Engineer: Which surface of the target does the binder cover?

Analyst: Mainly one face of a helix near the N-terminus of a cytidine deaminase from the Terrabacteria group, plus nearby strand and loop residues. Nothing here has been made or assayed, so all structures and binding effects are predictions.

Engineer: The target sequence is MKIDYDKIYISASQARENAYAPYSRFSVGAAVLLRDGRIVAGANVENASYPLAICAERAALTAAYGAGARKEDIAAIGVVGATDLPISPCGACRQVIAELMDADAEVILYNLKKEKKIFRVKDLLPYPFEAGVLSDER

The starting nanobody is QVQLQESGGGLVQAGGSLRLSCAASGSSSINNIEGWYRQAPGKEREFVAAILSKGSTIYADSVKGRFTISRDNAKNTVYLQMNSLKPEDTAVYYCAVFNITTMTVDYWGQGTQVTVSS

Predicted starting complex, target first:
Amino acid sequence: MKIDYDKIYISASQARENAYAPYSRFSVGAAVLLRDGRIVAGANVENASYPLAICAERAALTAAYGAGARKEDIAAIGVVGATDLPISPCGACRQVIAELMDADAEVILYNLKKEKKIFRVKDLLPYPFEAGVLSDER
Amino acid sequence: QVQLQESGGGLVQAGGSLRLSCAASGSSSINNIEGWYRQAPGKEREFVAAILSKGSTIYADSVKGRFTISRDNAKNTVYLQMNSLKPEDTAVYYCAVFNITTMTVDYWGQGTQVTVSS
Repeated sequence: MKIDYDKIYISASQARENAYAPYSRFSVGAAVLLRDGRIVAGANVENASYPLAICAERAALTAAYGAGARKEDIAAIGVVGATDLPISPCGACRQVIAELMDADAEVILYNLKKEKKIFRVKDLLPYPFEAGVLSDER
Repeated sequence: QVQLQESGGGLVQAGGSLRLSCAASGSSSINNIEGWYRQAPGKEREFVAAILSKGSTIYADSVKGRFTISRDNAKNTVYLQMNSLKPEDTAVYYCAVFNITTMTVDYWGQGTQVTVSS
């Protein structure tokens, strides 16, 4: 599949306009590209109880899964934020990506100047927490 | 159903300027993402610029700083101001309306030719 990076950036940027970030004032958008060409987008939604905040990547990925997608259906995720360099996902968001996307799927990180860095999922979080560890204690 | 009509194309010398217009007619007011694409002979259609639902703008790297997209909602019209034109900008320019839910182009204009001579 040939990835249309402009479509991802436009979609993530459109989602970012709908972010709910009254506490940090830091709005992030994300767009999940499915292998059939569909896009599922999301934005961060903060909460007064800060641990309950949901990052844009998680919002987009959980919506994609809620619509019936699975990791083999996901070609890429794009993430955009108002940062000097292309946005860097936090560690929690990297674990969500590692769980819900294939290791070789693309992660495209943007700023508002459309500058980008492209990673594979496996490049973002070394030695992620994996389900195999859980089964060893059963 | 939405119909899109581009205008403002033509022949211009390198370094010159043109302003393209895209008038929308038909069923609804523009509450979607509008944009401009271009297609040079023998090449695939490529993204040029977009204006998002709340007014933020996005540009292809090749046109950033030279082109400006804007929207007049009262006239249902999207504009592309093209400054410092280069021969590489020669193409048919298409306006487009994106479906905000699917992020696909629902409507394309007929296209308007822009030719930049050296």

Numbering is sequential along each chain, without an antibody scheme. What holds them together?

Analyst: The binder's CDR2 hydrogen-bonds to target Gln14, Glu17 and Asn18. Binder Ile33, Phe47, Ile58 and Met103 surround target Ile10, and framework Lys64 reaches the backbone of target Lys113.

Engineer: The first trial gives the binder tyrosine in place of Gly55 and serine in place of Phe98. What happens?

Analyst: Predicted binding is far weaker. Gly55 in CDR2 grazes target Glu17, and Phe98 in CDR3 grazes target Ile10. The variant cannot be placed reliably, so its contacts are unknown and neither substitution can be singled out.

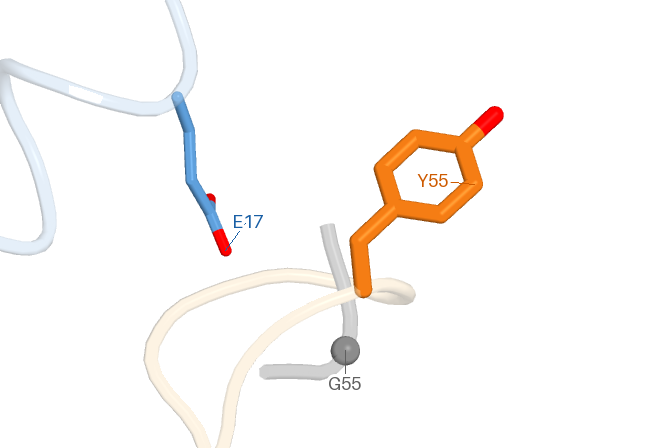
Tyrosine in place of Gly55 near Glu17, overlaid on the earlier pose, with old in gray, new in orange and target residues in blue. Only one of the repeated predictions is pictured each time, with dashes for its possible hydrogen bonds; a bond that most other predictions lack is treated as absent in the text.

Engineer: What about alanine in place of Ser56, with arginine in place of Met103?

Analyst: That comes out far behind in the prediction. Ser56's hydrogen bonds to target Glu17 dwindle to a glancing contact. Met103 lies against target Ile10, Ser11 and Ile39, whereas arginine keeps only Ile39. Binder Lys54 also loses its bond to target Asn18. Polar and nonpolar losses may both contribute.

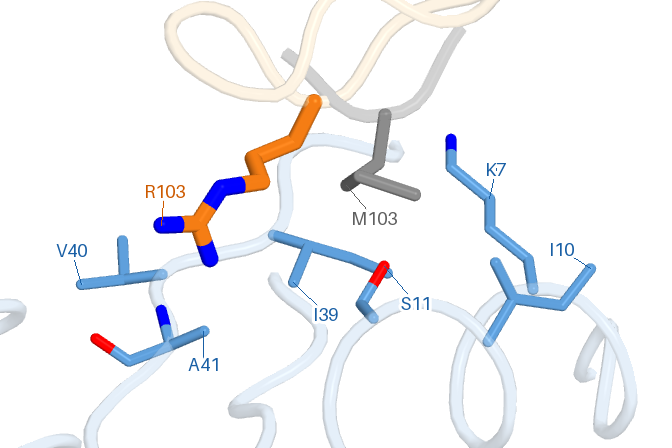
Arginine in place of Met103, with target Lys7, Ile10, Ser11, Ile39, Val40 and Ala41.

Engineer: And asparagine in place of Leu52, tryptophan in place of Ser53 and aspartate in place of Gly55?

Analyst: It is far inferior by the score, with no dependable placement. Leu52 rests against target Ser13, Gln14 and Glu17, while Ser53 hydrogen-bonds to the last two. Lost nonpolar surface, added bulk or an acid near Glu17 could each be responsible.

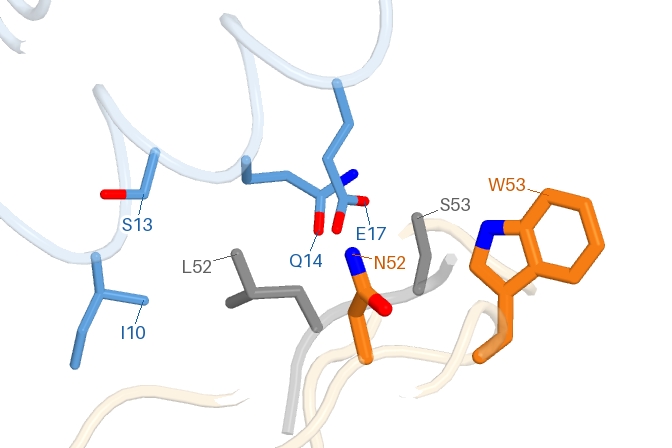
Tryptophan in place of Ser53 and asparagine in place of Leu52, overlaid on the earlier pose, with target Ile10, Ser13, Gln14 and Glu17.

Engineer: In CDR1, how does histidine in place of Ile33 fare?

Analyst: It is predicted to be very damaging. Ile33 sits against target Ile10 and Gln14, and with histidine the binding geometry becomes uncertain. A flat, polar ring is presumably a poor stand-in for a branched hydrocarbon here.

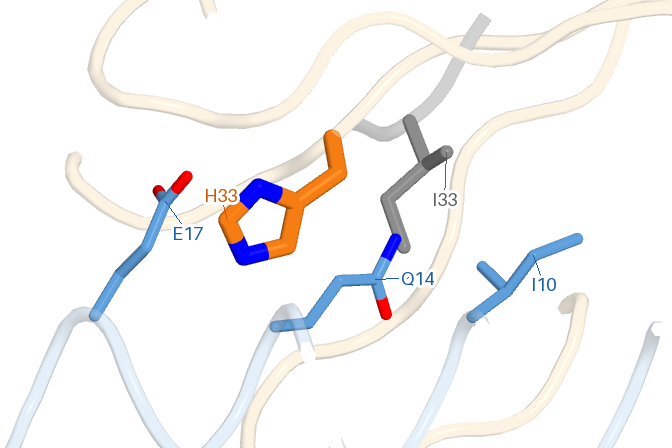
Histidine in place of Ile33, with target Ile10, Gln14 and Glu17.

Engineer: Next come serine in place of Ile33, histidine in place of Lys54 and phenylalanine in place of Ile58.

Analyst: This variant is predicted to bind much more weakly, and its position is unresolved. Besides Ile33's contacts, it puts at risk Lys54's bonds to target Glu17 and Asn18, and Ile58's fit against target Tyr9, Ile10 and Lys114. The effects cannot be separated.

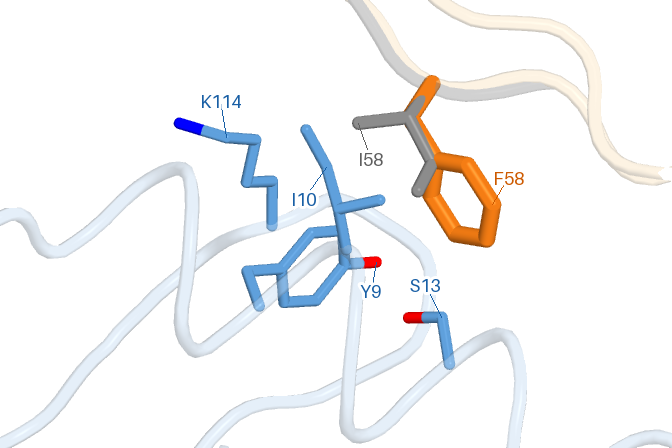
Phenylalanine in place of Ile58, overlaid on the earlier pose, with target Tyr9, Ile10, Ser13 and Lys114.

Engineer: Suppose the binder has glutamate in place of Ile33 and alanine in place of Ser56?

Analyst: Again the prediction puts it far behind, without a trustworthy pose. Glutamate would bring charge beside nonpolar target Ile10, and alanine lacks the hydroxyl that bonds to target Glu17. Either could be costly.

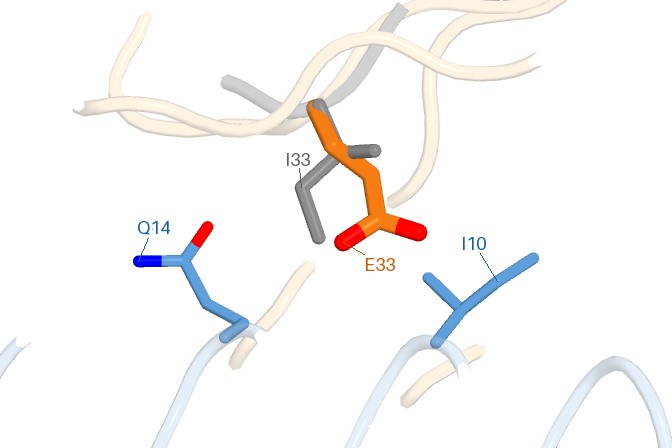
Glutamate in place of Ile33, with target Ile10 and Gln14.

Engineer: What of leucine in place of Phe98 and threonine in place of Ile100, both in CDR3?

Analyst: The pair is superior by the score and becomes the running best. Phe98 skims target Ile10 and Ile100 leans on target Gln14, yet neither replacement touches the target consistently. Those contacts don't explain the gain, and neither substitution is isolated.

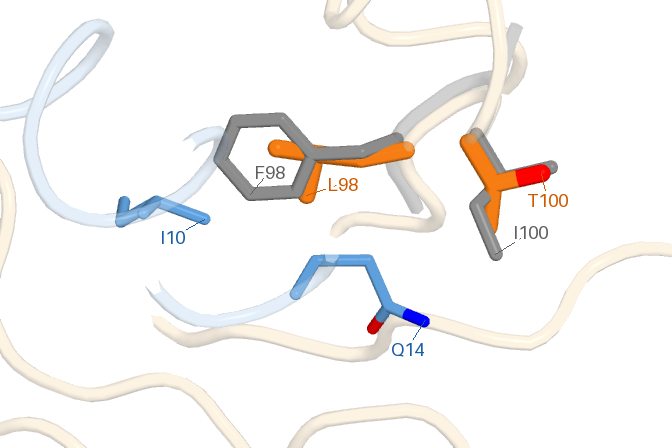
Threonine in place of Ile100 and leucine in place of Phe98, with target Ile10 and Gln14.

Engineer: On that design, what does tyrosine in place of Gly55 do alone?

Analyst: Predicted binding is much weaker, with no settled arrangement. Glycine makes only light contact with target Glu17, so its value may lie in letting the loop turn tightly, which a large ring could prevent.

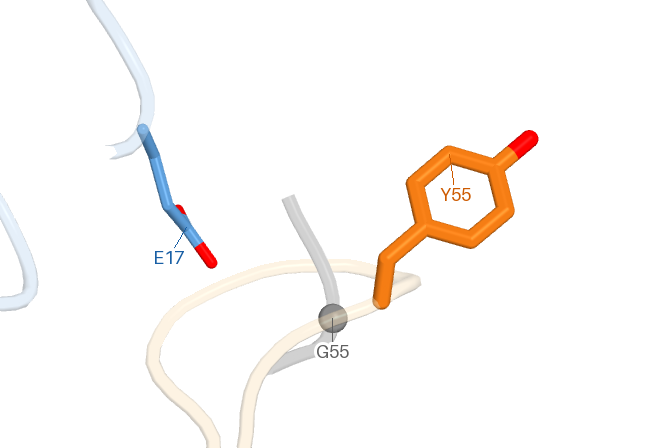
Tyrosine in place of Gly55, overlaid on the earlier pose, with target Glu17.

Engineer: How about phenylalanine in place of Leu52, lysine in place of Ser56 and threonine in place of Met103?

Analyst: Together they are predicted to be severely damaging, and no reliable pose emerges. Leu52 and Ser56 both engage target Glu17, and Met103 now spans target Lys7, Ile10, Ser11 and Ile39. Threonine may be too short for that, but the others could matter as much.

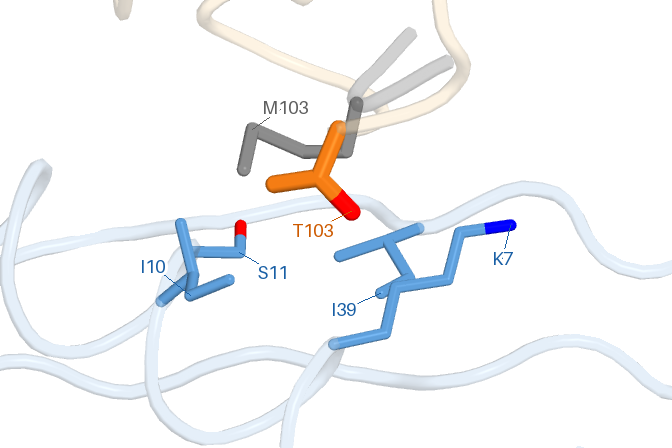
Threonine in place of Met103, with target Lys7, Ile10, Ser11 and Ile39.

Engineer: And just tyrosine in place of Leu52?

Analyst: It is far inferior by the score and cannot be positioned with confidence. Leucine's seat against target Ser13, Gln14 and Glu17 seems to need a nonpolar side chain of about leucine's size.

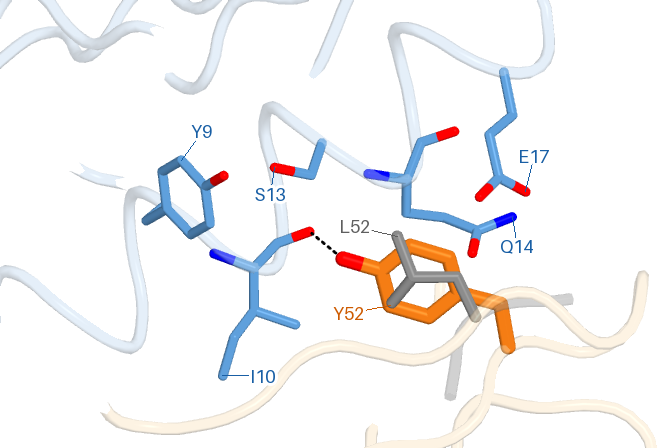
Tyrosine in place of Leu52, with target Tyr9, Ile10, Ser13, Gln14 and Glu17.

Engineer: One residue along, what about tyrosine in place of Ser53?

Analyst: The binder is predicted to bind far more weakly. Serine bonds to target Gln14 and Glu17 through both backbone and side chain, while tyrosine retains only a backbone bond to Gln14. Its ring probably carries the hydroxyl too far out and crowds the site.

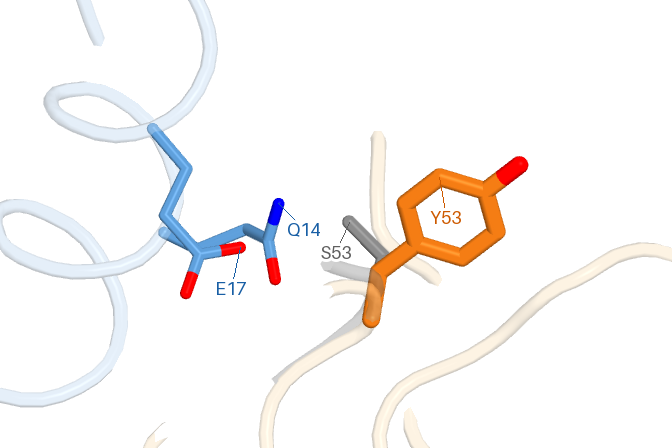
Tyrosine in place of Ser53, with target Gln14 and Glu17.

Engineer: Then lysine in place of Leu52, with alanine in place of Lys54?

Analyst: That falls far behind in the prediction, leaving the geometry unclear. Lysine puts charge into leucine's snug position, and alanine removes the long side chain lying along target Glu17 and reaching Asn18. Their shares are unknown.

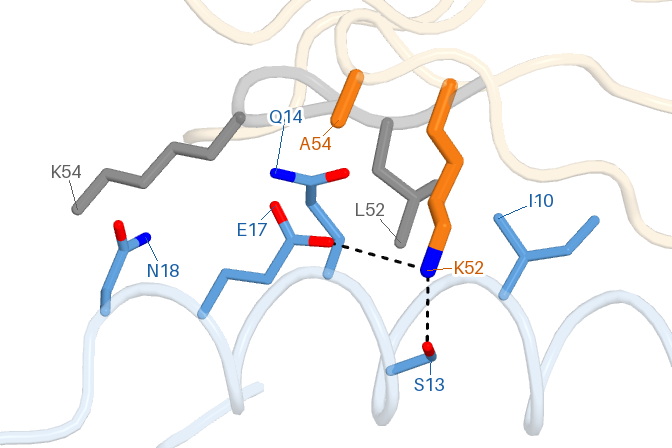
Lysine in place of Leu52 and alanine in place of Lys54, with target Ile10, Ser13, Gln14, Glu17 and Asn18.

Engineer: In CDR3, what does aspartate in place of Thr104 do?

Analyst: It is predicted to be advantageous and joins the running best. Threonine has no lasting target contact, whereas aspartate forms a salt bridge with target Lys7, the likely source of the gain. Binder Met103 also picks up target Gln14, although Ser53 loses its side-chain bond to Glu17.

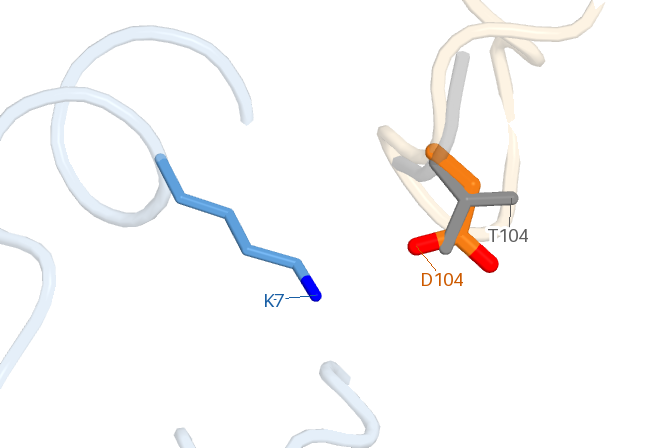
Aspartate in place of Thr104, with target Lys7.

Engineer: Now take serine in place of Ile30, threonine in place of Ser53 and threonine in place of Ser56.

Analyst: Predicted binding is stronger, so all three enter the running best. Thr53 restores the side-chain bond to target Glu17 and nestles against Gln14, plausibly through its added methyl. Thr56 keeps serine's contacts with Glu17, and position 30 in CDR1 has no persistent target contact either way. None can be credited individually.

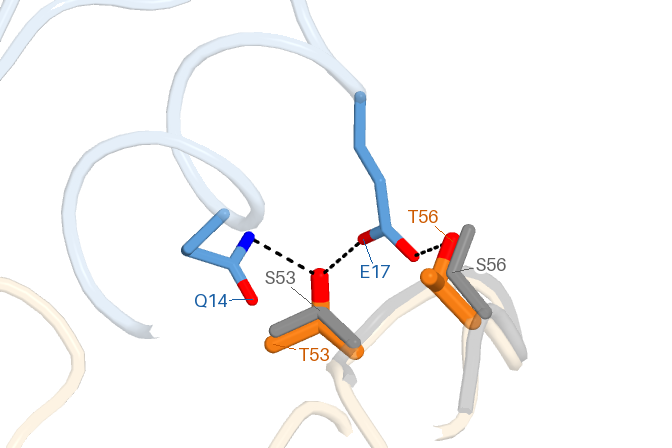
Threonine in place of both Ser53 and Ser56, with target Gln14 and Glu17.

Engineer: What follows from aspartate in place of Gly55 and alanine in place of Ile58?

Analyst: The variant is inferior by the score. Gly55 now has a backbone hydrogen bond to target Glu17, which aspartate merely brushes. Alanine keeps target Tyr9 but loses Ile10 and Lys114, and binder Met103 leaves target Ile39. A disturbed turn and a shortened side chain could both count.

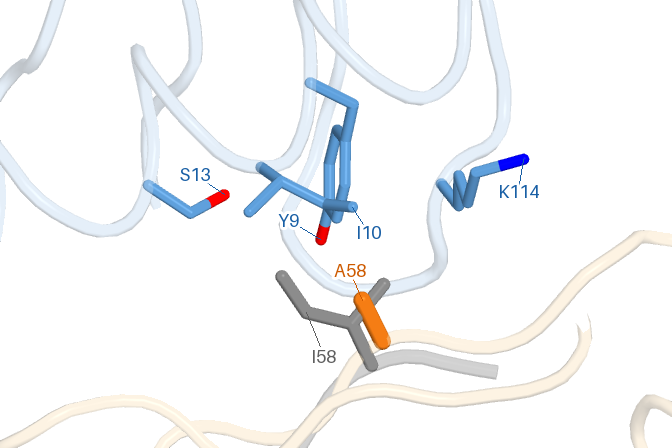
Alanine in place of Ile58, with target Tyr9, Ile10, Ser13 and Lys114.

Engineer: And valine in place of Thr53, arginine in place of Thr56 and phenylalanine in place of Tyr59?

Analyst: They are predicted to be tolerated, scoring about level, and the running best stands. Valine keeps the backbone bond and close fit to target Gln14 but drops the other bonds. Arginine leaves Glu17 to bond with target Tyr9, Ser13 and the Leu112 backbone. Tyr59 only grazes target Lys114, while Phe59 bonds to it through the backbone, and binder Asp61 adds a salt bridge there. Meanwhile binder Leu52 loses Gln14, Lys54 loses Asn18 and Gly55 loses its Glu17 bond. Gains and losses apparently cancel.

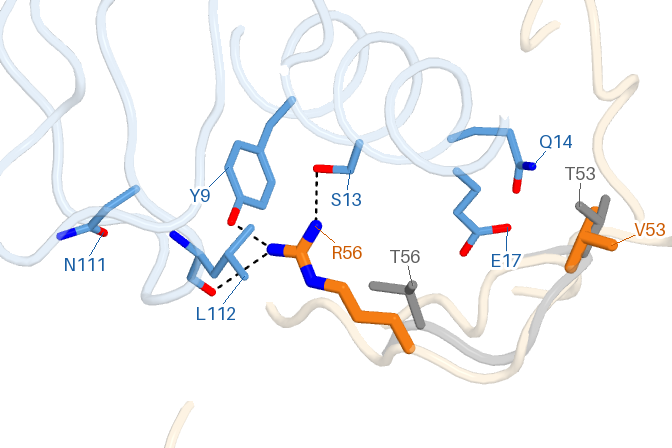
Arginine in place of Thr56 and valine in place of Thr53, with target Tyr9, Ser13, Gln14, Glu17, Asn111 and Leu112.

Engineer: Which design is best overall?

Analyst: The one carrying Ser30, Thr53, Thr56, Leu98, Thr100 and Asp104. It is far superior to the start by the score, with a confidently modelled interface. Its sequence is QVQLQESGGGLVQAGGSLRLSCAASGSSSSNNIEGWYRQAPGKEREFVAAILTKGTTIYADSVKGRFTISRDNAKNTVYLQMNSLKPEDTAVYYCAVLNTTTMDVDYWGQGTQVTVSS

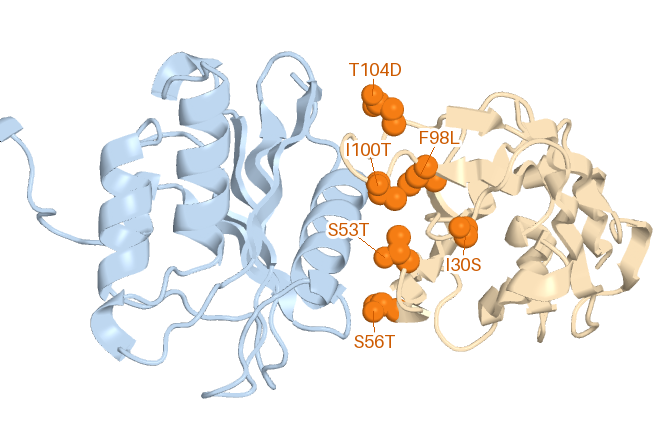
The final complex, with the target pale blue, the binder pale orange and side chains differing from the start as orange spheres.

Engineer: So what does this target want from a binder?

Analyst: The predictions favor a compact CDR2 gripping target Gln14, Glu17 and Asn18: leucine at 52, lysine at 54, glycine at 55, and small hydroxyl side chains at 53 and 56. Valine at 53 and arginine at 56 hold level in a combination that makes new contacts elsewhere. The predictions also favor nonpolar binder residues along the helix, with Ile33 against Gln14 and Phe47, Ile58 and Met103 around Ile10, plus an acid at 104 facing target Lys7.

They disfavor tyrosine at 52, 53 or 55 and histidine at 33, each very damaging alone in the prediction. Shortening Lys54, Ile58 or Met103, or putting alanine at 56, also looks unwise, though that evidence comes only from combined substitutions.